# Computed interface of an 88-residue minibinder on a PanZ family protein

## The target and its binding site

The target was an acetyl-CoA sensor PanZ family protein from Oceanobacter, possibly one domain of it. In well-studied bacteria, PanZ helps to regulate the supply of coenzyme A. No laboratory measurements were made: structures and binding outcomes alike were computed.

Target sequence: MPVKLEHIRQPDAADWQDIAKIQQDAGTEILLPEALESALQQGHWLVAARFNDRLVGVILCSQNGDMVTLEYAAVRSITQRRGVMHQTITLLQQWADREQVSLLITQLPAELAAAAQRRDFRETAAGWCRDSNNLSSDSRILKS

The site combined several strands with their neighboring loops. It held acidic residues (D66, E99, E123 and D131), nonpolar ones (M67, L104, A125 and A126) and the basic R122.

Starting binder: NLSEDYDNMSKKEKREYRKKMIRKLFKKAVEEVIEKVKKKYSPEKVRKLLEENKENAELLGMVLVNQGKSPEEIKELMVDDMIKFVNQ

Predicted complex (target, then binder):
């Protein structure tokens, strides 16, 4: 069953229940609920993975100029190894190409570096960046 | 550093303007690095190494411009990164 990508600026009550479960599974890697709500009020938003009508993953995002920063990411522990995050990132990259924005990950766990490189993120001193010039693997064939 | 003409540009034109600025800063940063390391490393070898890594250095520049860094600060950070790269 496919993951559905949503951009959520104002989670409803059911979504907040799902977010709480996701945060509980992730432990201290996610912002405390008050801090998350404050970030949303300051213009951040959630890129969320919906599966069987429930939120199973969230990424806290912000934007400056043409750059969208992925600040925190968490998925339910039961789904974390079964490609929910892979599907979420694929859909997010497609969205980023349509919107002509770059993606930045400022803190990437070392064990995920190879996966990020395969997704066209490249390490810089300022974080891992995927450029939105539509230079993905298939687009390289059209490059003169 | 941004001109008043910049504010009137399309999104595509603004992106190309920033790329052109970053390319200029890359060239300046390369020359600074070459001068700073010339007692230890050949200028020709350093230039070749930095040009082979040009895409990564310019990507850093684009991240920094989107973070609101000034052109001078971007160049300084590119120089620092390049020196680390050369010393690997």
């Amino acid at each position: 069953m496919p993951v559905k990508l949503e951009h959520i600026r104002q989670p409803d009550a059911a979504d907040w229940q799902d977010i709480a479960k996701i945060q509980q599974d992730a432990g201290t890697e996610i912002l405390l609920p008050e801090a998350l709500e404050s970030a949303l009020q300051q213009g951040h938003w959630l890129v969320a993975a919906r599966f069987n009508d429930r939120l199973v993953g969230v990424i806290l995002c912000s934007q400056n100029g043409d750059m969208v920063t992925l600040e925190y990411a968490a998925v339910r522990s039961i789904t974390q190894r079964r490609g929910v995050m892979h599907q979420t990132i694929t859909l997010l990259q497609q969205w980023a190409d349509r919107e002509q924005v770059s993606l930045l990950i400022t803190q990437l766990p070392a064990e995920l570096a190879a996966a990020a490189q395969r997704r066209d993120f490249r390490e810089t001193a300022a974080g891992w960046c995927r450029d939105s010039n539509n230079l993905s693997s298939d687009s390289r064939i059209l490059k003169s | 550093n941004l001109s008043e003409d910049y504010d009137n540009m399309s999104k595509k034109e603004k992106r190309e303007y920033r790329k052109k600025m970053i390319r200029k800063l890359f060239k300046k940063a390369v020359e600074e690095v070459i001068e700073k390391v010339k007692k230890k490393y050949s200028p020709e070898k350093v230039r070749k190494l930095l040009e082979e890594n040009k895409e990564n250095a310019e990507l850093l520049g684009m991240v920094l411009v989107n973070q609101g860094k000034s052109p001078e600060e971007i160049k300084e950070l590119m120089v620092d990164d390049m020196i680390k790269f050369v010393n690997q």

In the starting model, two binder helices covered this site. From helix 2, binder R15 and R18 formed salt bridges with target D131 and D66. From helix 3, binder E55 paired with target R122, N56 hydrogen-bonded to R122, and L59, L60 and V63 covered a patch running from M67 to C129. Binder N66 sat near the end of that helix, beside target N64, D66 and M67. Each design below was compared with the current lead, meaning the best design up to that point.

## Helix 3 beside N64, D66 and M67

The first design carried the substitutions K19L in helix 2 and N66Q in helix 3. In silico, its affinity improved greatly over the starting binder, and it became the current lead. Binder K19 had only grazed target N133, and L19 made no lasting contact. Q66 kept the side-chain hydrogen bond to the backbone of target D66 and the packing against M67, but the backbone hydrogen bond to N64 was lost. Glutamine's longer amide side chain may suit this spot, though the two substitutions were not separated.

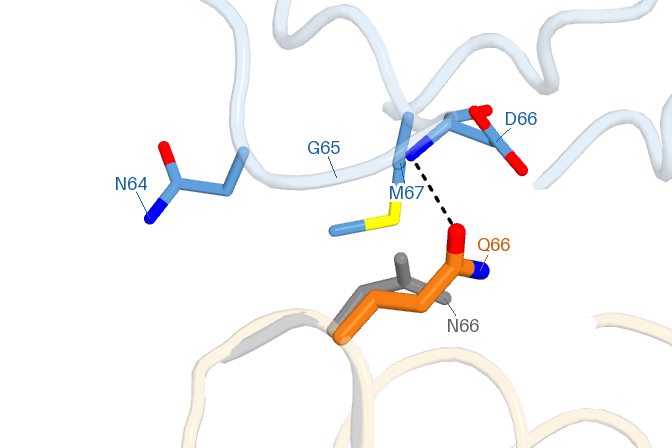
Close-up of N66Q, with the old side chain in gray, the new one in orange and target residues N64, G65, D66 and M67 in blue. Each close-up shows one of several predicted models, with close polar atoms joined by dashes; only those that persist from model to model count as bonds in the text.

The next design carried V65F, also in helix 3. With this substitution the binder likely ranked above the current lead, by a plain margin, and it was carried forward. Neither V65 nor F65 touched the target steadily. The only recorded gain was next door, where binder Q66 now also packed against target D66. That small change hardly explains the prediction; the larger aromatic ring may have acted indirectly.

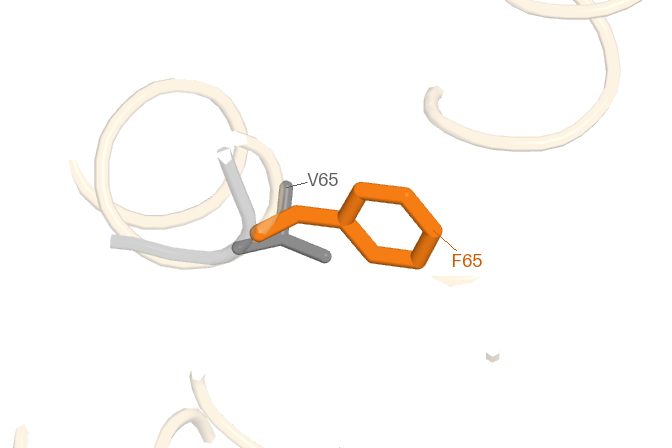
Close-up of V65F, where no target residue is close enough to be drawn.

## From A125 to R140, and the binder's ends

S3P, in the loop before helix 1, was combined with D81S in helix 4. The pair was annotated as affinity-lowering by prediction, to a plain degree, and the lead was unchanged. Binder residue 3 had no steady target contact before or after. Residue 81 brushed target A125 both as aspartate and as serine. The contacts therefore gave no reason for the decline.

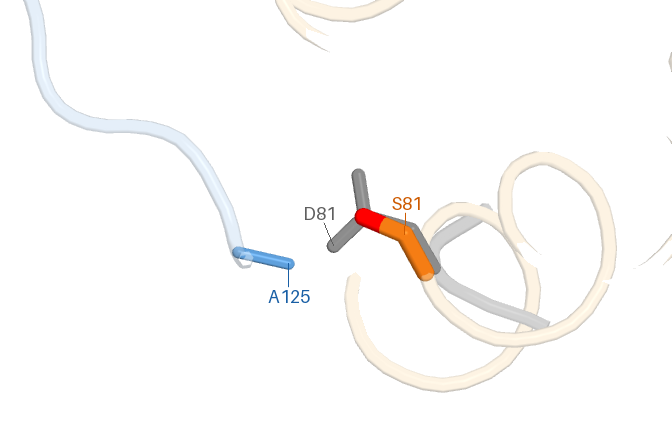
Close-up of D81S, with target residue A125 drawn.

Another design joined K11Y and R23E in helix 2 with E55Y in helix 3. Against the target, it was predicted to perform far worse than the current lead, and it was set aside. In the lead, binder K11 had packed against target D66 and hydrogen-bonded to the backbone of E99, while E55 had formed a salt bridge with R140; R23 had no steady contact. The variant could not be placed with confidence, so its new contacts are unknown. Tyrosine at 11 removed a positive charge beside acidic D66, which may have contributed.

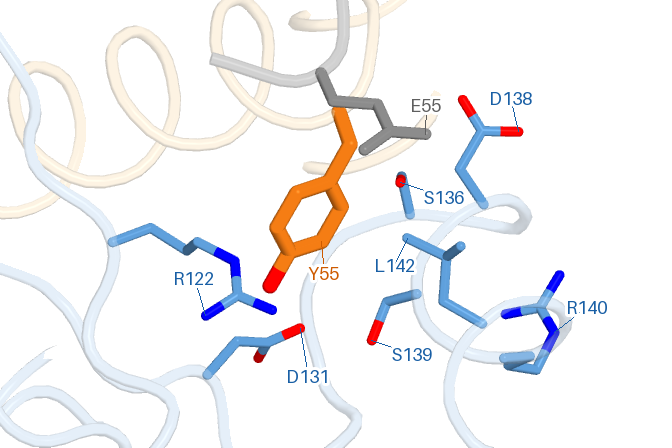
Close-up of E55Y, with target residues R122, D131, S136, D138, S139, R140 and L142 drawn.

Three helix 3 substitutions came next: E55R, E58T and L60N. The interface was plausibly much less stable than the lead's in this prediction, and the lead stayed in place. Before the change, binder E55 paired with target R140, E58 only grazed L135, and L60 packed against T124, A125 and A126. The altered complex had no reliable modelled arrangement. Asparagine is more polar than leucine and probably fits the alanine-lined patch less well, but the three effects cannot be told apart.

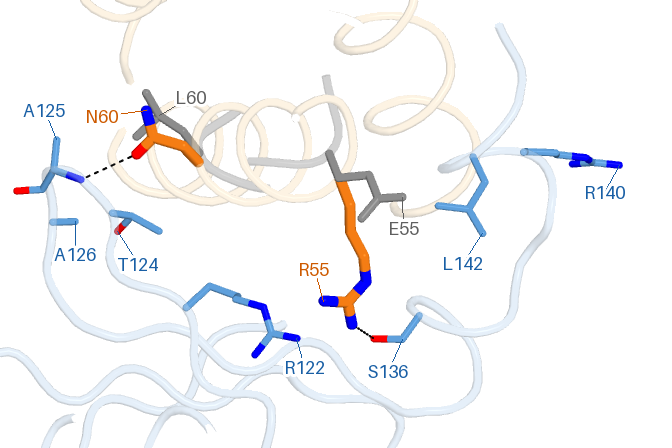
Close-up of E55R and L60N, with target residues R122, T124, A125, A126, S136, R140 and L142 drawn.

## Helix 2 opposite D66 and D131, and the binder's first residues

R15K and R18V in helix 2 were combined with L59F in helix 3. Relative to the current lead, this design probably bound far worse, and it was not adopted. Binder R15 had bridged target D131 and D138, packed against N133 and bonded to the backbone of N134; K15 kept only D138. R18 had paired with D66, whereas V18 made no steady contact. F59 still covered R122, T124 and C129, exchanging L135 for D131. The whole pose also shifted, with K11 losing its contacts to D66 and E99. Uncharged valine could not replace the salt bridge to D66, a likely contributor among several changes.

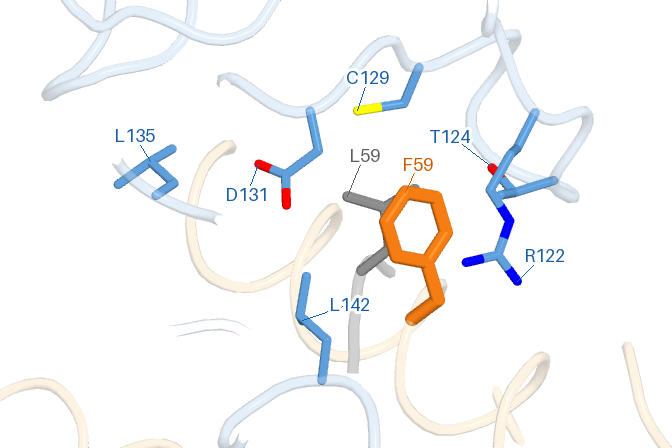
Close-up of L59F, with target residues R122, T124, C129, D131, L135 and L142 drawn.

S3P was then modelled alone. In silico, its affinity declined plainly relative to the current lead, which remained in place. As before, neither serine nor proline at binder position 3 met the target steadily. The earlier pair's decline thus did not require D81S. Proline's rigid ring may have disturbed the start of the binder, but the contacts do not show this.

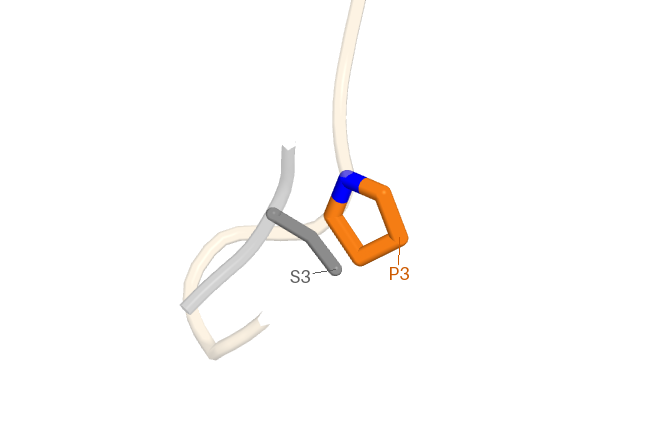
Close-up of S3P, where no target residue is close enough to be drawn.

A further design changed K14E and R15I in helix 2 and N56D in helix 3. With these substitutions the binder likely ranked far below the current lead, and they were not kept. Binder K14 had lightly touched target D66, N56 had brushed E123 and T124, and R15 had held D131, D138, N133 and the backbone of N134. No trustworthy placement emerged for the variant. K14E and N56D both put negative charge near acidic target residues, so repulsion is a plausible partial reason.

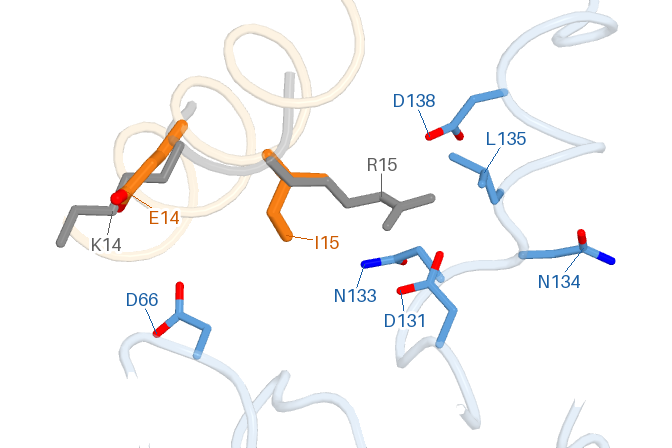
Close-up of R15I and K14E, with the variant laid onto the earlier design's pose and target residues D66, D131, N133, N134, L135 and D138 drawn.

E4P in helix 1 was paired with D80N in helix 4. The combination was annotated, again by prediction, as affinity-lowering to a plain degree, and the lead did not change. Neither binder position met the target steadily before or after. Proline often disrupts helices, so E4P may have altered the binder's own shape, but the contacts cannot confirm it.

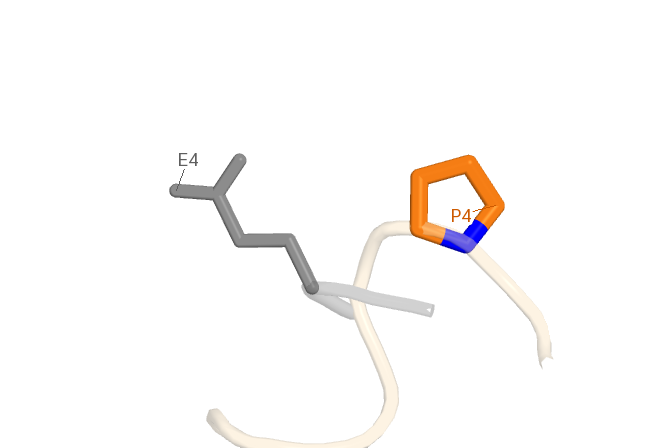
Close-up of E4P, where no target residue is close enough to be drawn.

## Helix 2 near L135, and helix 3 near R140

L19M, a single helix 2 substitution, followed. Against the target, it was predicted to perform much worse than the current lead, and L19 was retained. Binder L19 had by then come to pack against target L135, a contact M19 did not keep. Losing a nonpolar contact may have mattered, yet the two side chains are so alike that the size of the decline remains surprising.

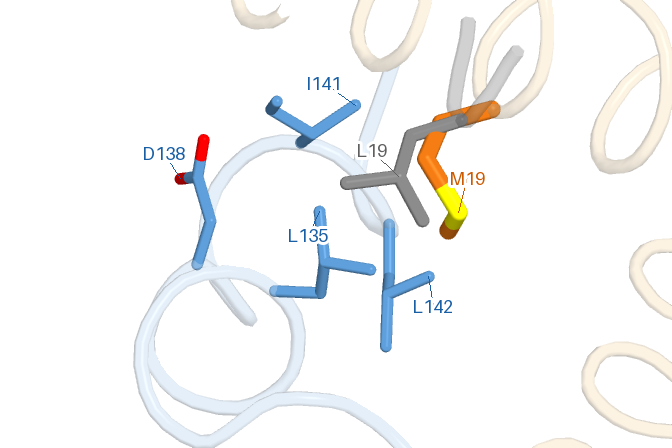
Close-up of L19M, with target residues L135, D138, I141 and L142 drawn.

Another design combined K27P in helix 2, E55K in helix 3 and D81S in helix 4. The interface was plausibly more stable than before, a plain predicted gain, and all three substitutions were carried into the new lead. The contacts do not explain it. Binder residue 27 made no steady contact either way, S81 brushed target A125 just as D81 had, and K55 gave up the salt bridge with R140. Binder V63 also stopped packing against A126. Losing the R140 salt bridge was evidently tolerated in this combination, but no single substitution can be credited.

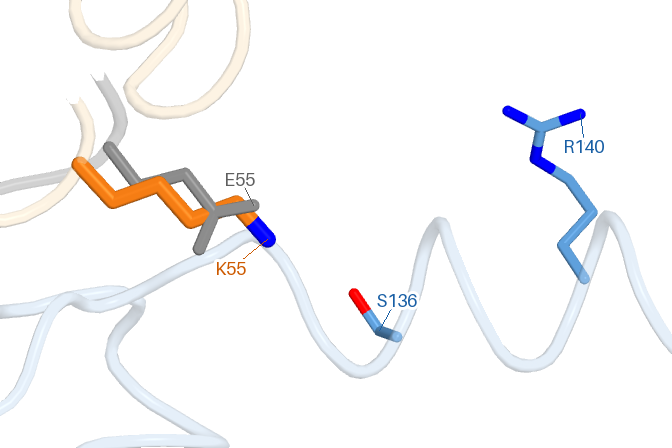
Close-up of E55K, with target residues S136 and R140 drawn.

## Helix 3 over the A125 and A126 patch

N56S, L60Y and Q66N, all in helix 3, were tried together. Relative to the current lead, the variant probably bound far worse, and the lead was kept. Binder S56 gained a hydrogen bond to the backbone of target E123, where N56 had only skimmed R122, E123 and T124. Y60 stayed on A125 and A126 but left T124. N66 kept its bond to the backbone of D66 and its packing on M67, losing only the packing on D66. Elsewhere, K55 reached R122 and V63 regained A126, while L59 and V63 both left C129. Bulkier tyrosine may have fitted the patch poorly, but the mixed contacts leave the cause open.

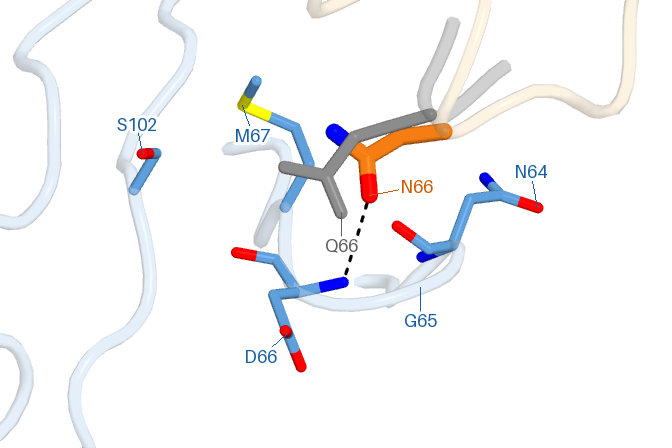
Close-up of Q66N, with target residues N64, G65, D66, M67 and S102 drawn.

A57E was made alone, also in helix 3. In silico, its affinity declined sharply relative to the current lead, and A57 was retained. The alanine had no steady target contact, and the variant's position on the target could not be modelled reliably. No lost contact accounts for the result. A large, charged side chain in place of a small, neutral one may have upset the packing around the helix.

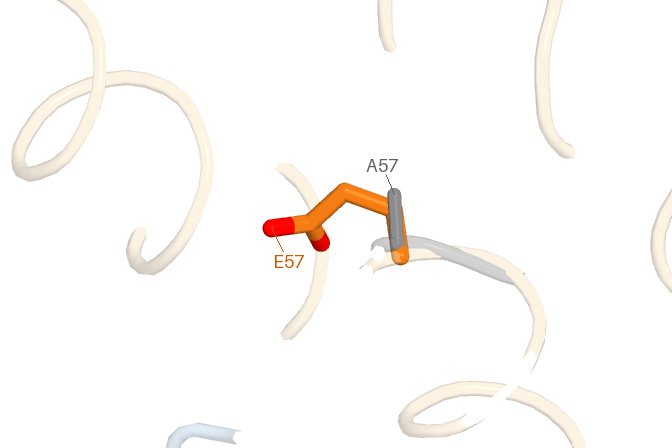
Close-up of A57E, with the variant laid onto the earlier design's pose and no target residue close enough to be drawn.

## Helix 2 near D131 and Q100

L19M returned in the newer lead, joined by L49K in helix 3. With both, the binder likely ranked far below the current lead, and neither was kept. Binder L19 no longer had a steady target contact in this lead, and neither did M19, L49 or K49. The one listed loss was the packing of binder R15 against target N133. That seems too little to explain so large a decline, and it suggests that contact with L135 was not the whole story at position 19.

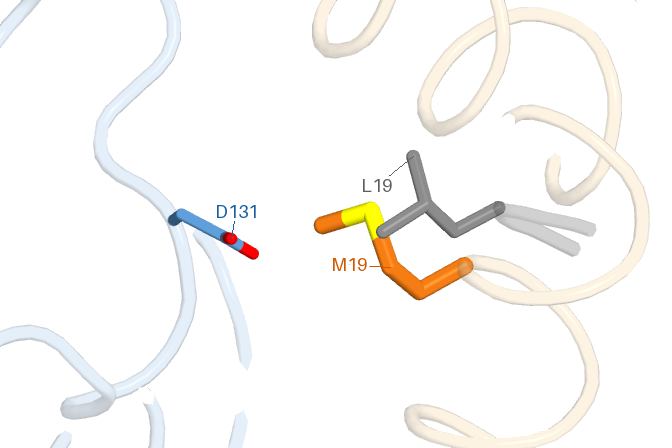
Close-up of L19M, with target residue D131 drawn.

R15Y was modelled on its own. It was annotated as affinity-preserving by prediction, about level with the current lead, which still carried R15 afterwards. Binder R15 had formed a salt bridge with target D131 and packed against N133. Y15 replaced these with a hydrogen bond to D131 and packing on D131, L135 and S136. Tyrosine, both polar and aromatic, could plausibly offset the lost charge pairing.

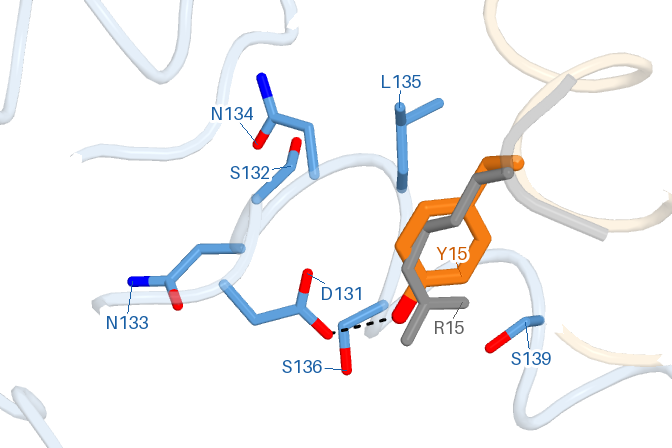
Close-up of R15Y, with target residues D131, S132, N133, N134, L135, S136 and S139 drawn.

K12Q and K14L in helix 2 were combined with L60G in helix 3. Against the target, the trio was predicted to perform far worse than the current lead, and it was dropped. Binder K12 and K14 had lightly touched target Q100 and D66; Q12 and L14 did not. L60 had packed firmly on T124, A125 and A126, which G60 only skimmed. The pose shifted, bringing L19 to S136, N56 to R122 and L59 to L135, while K11 lost Q100 and the backbone of E99, and R15 lost its salt bridge with D131. Glycine has no side chain to fill the patch, a likely but unseparated part of the decline.

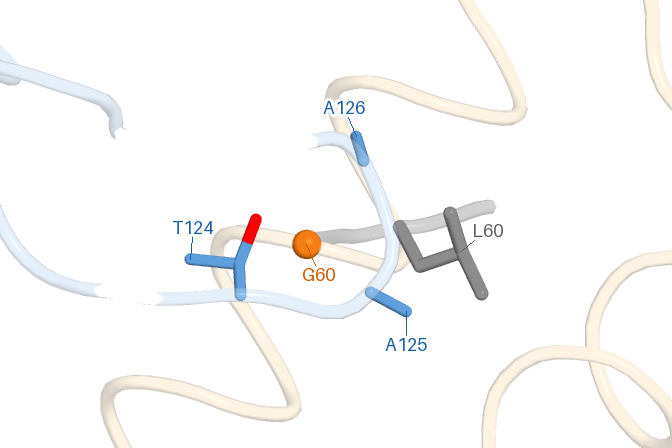
Close-up of L60G, with target residues T124, A125 and A126 drawn.

## Helix 2 facing D66, E99 and D131

K11E in helix 2 was paired with S81F in helix 4. The interface was plausibly much less stable in this prediction, and the lead was unchanged. Binder K11 had packed against target D66 and Q100, formed a salt bridge with E99 and bonded to that residue's backbone. S81 had only brushed A125. The model offered no dependable arrangement for the pair. Glutamate would bring negative charge towards D66 and E99, so repulsion is a reasonable inference, although S81F was not tested separately.

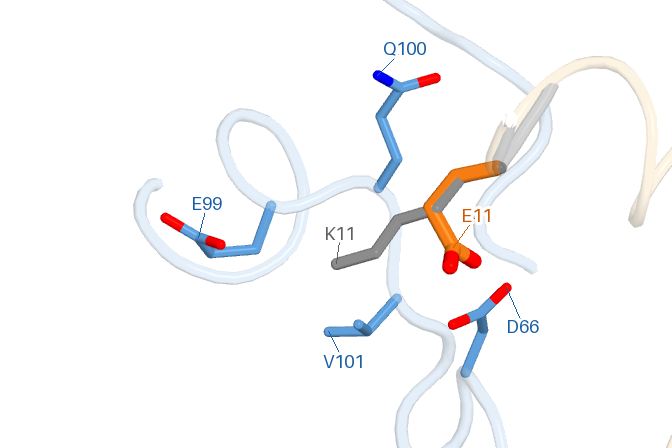
Close-up of K11E, with the variant laid onto the earlier design's pose and target residues D66, E99, Q100 and V101 drawn.

R15H and R18D in helix 2 were joined by Q67I in helix 3. Relative to the current lead, this design probably bound far worse, and it was not carried forward. Binder R15 had bridged target D131 and packed on N133, R18 had bridged D66, and Q67 had lightly touched M67 and L104. The variant's placement was too uncertain to read. Aspartate at 18 would face acidic D66 with like charge, which may have weakened the interface.

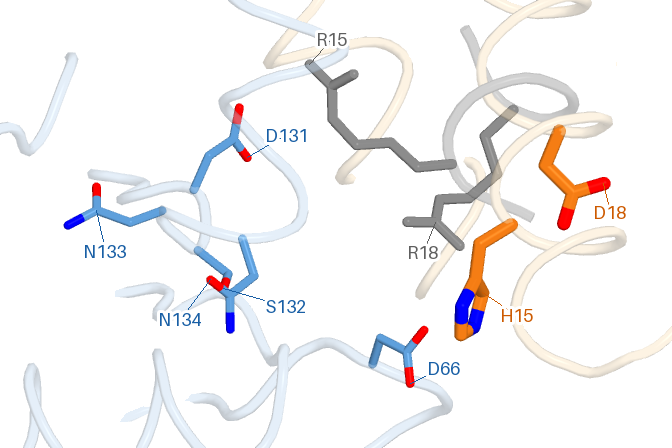
Close-up of R15H and R18D, with target residues D66, D131, S132, N133 and N134 drawn.

K11E, R15E and R18K, all in helix 2, formed another design. In silico, its affinity fell far below that of the current lead, which was kept. The lead's K11 had held target D66, E99 and Q100, its R15 D131 and N133, and its R18 D66. None of the replacements could be positioned with confidence. Lysine preserved the positive charge at 18, but two glutamates faced an acidic surface, a plausible source of repulsion.

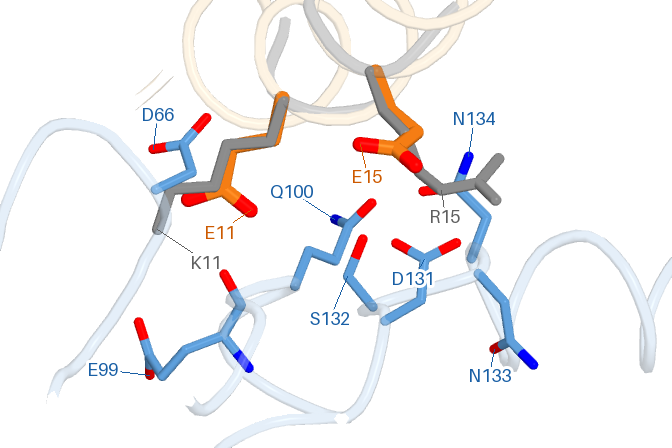
Close-up of K11E and R15E, with the variant laid onto the earlier design's pose and target residues D66, E99, Q100, D131, S132, N133 and N134 drawn.

## The complete complex

The best design overall was the lead formed when K27P, E55K and D81S joined K19L, N66Q and V65F. It was predicted to bind far better than the starting binder, and its modelled interface was confident.

Final binder: NLSEDYDNMSKKEKREYRLKMIRKLFPKAVEEVIEKVKKKYSPEKVRKLLEENKKNAELLGMVLFQQGKSPEEIKELMVDSMIKFVNQ

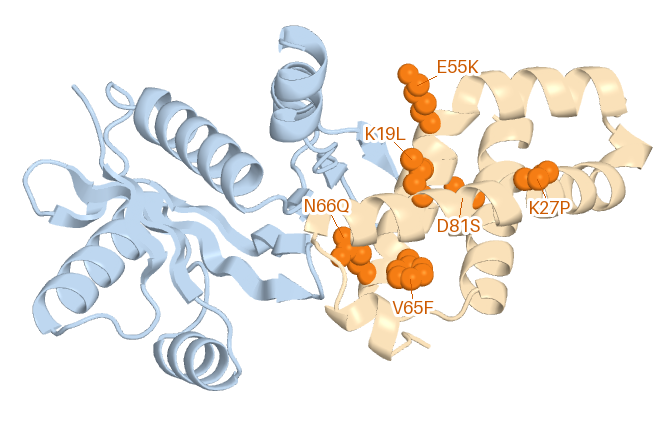
The whole final complex, with the target in pale blue, the binder in pale orange and the side chains that differ from the start as orange spheres.

## What this target wants from a binder

The predictions favored a positively charged helix 2 over the target's acidic residues. Binder K11 served D66 and E99, R18 served D66, and R15 served D131. Designs that lost positive charge at 11 or 18 all fell far behind, though always with other substitutions present. Position 15 was more flexible: tyrosine alone held level, so a polar aromatic side chain appeared able to stand in for arginine. Glutamate or aspartate facing this surface is best avoided.

Helix 3 supplied the nonpolar half. Leucine at 60 suited the T124, A125 and A126 patch; asparagine, tyrosine and glycine each appeared in much weaker combinations. L59 and V63 extended this cover towards R122, C129, M67 and L104, but V63 was never varied and L59 only within a group. At 66, glutamine reached the backbone of D66 and packed on M67, and both comparisons with asparagine leaned its way, though neither isolated it.

Some influential positions barely met the target. The predictions favored phenylalanine at 65, leucine over methionine at 19, alanine over glutamate at 57 and serine over proline at 3, each supported by a single-substitution design. Since contacts do not fully explain these preferences, they are best treated as cautions. A salt bridge from position 55 to R140 seemed dispensable, at least when E55K came with K27P and D81S.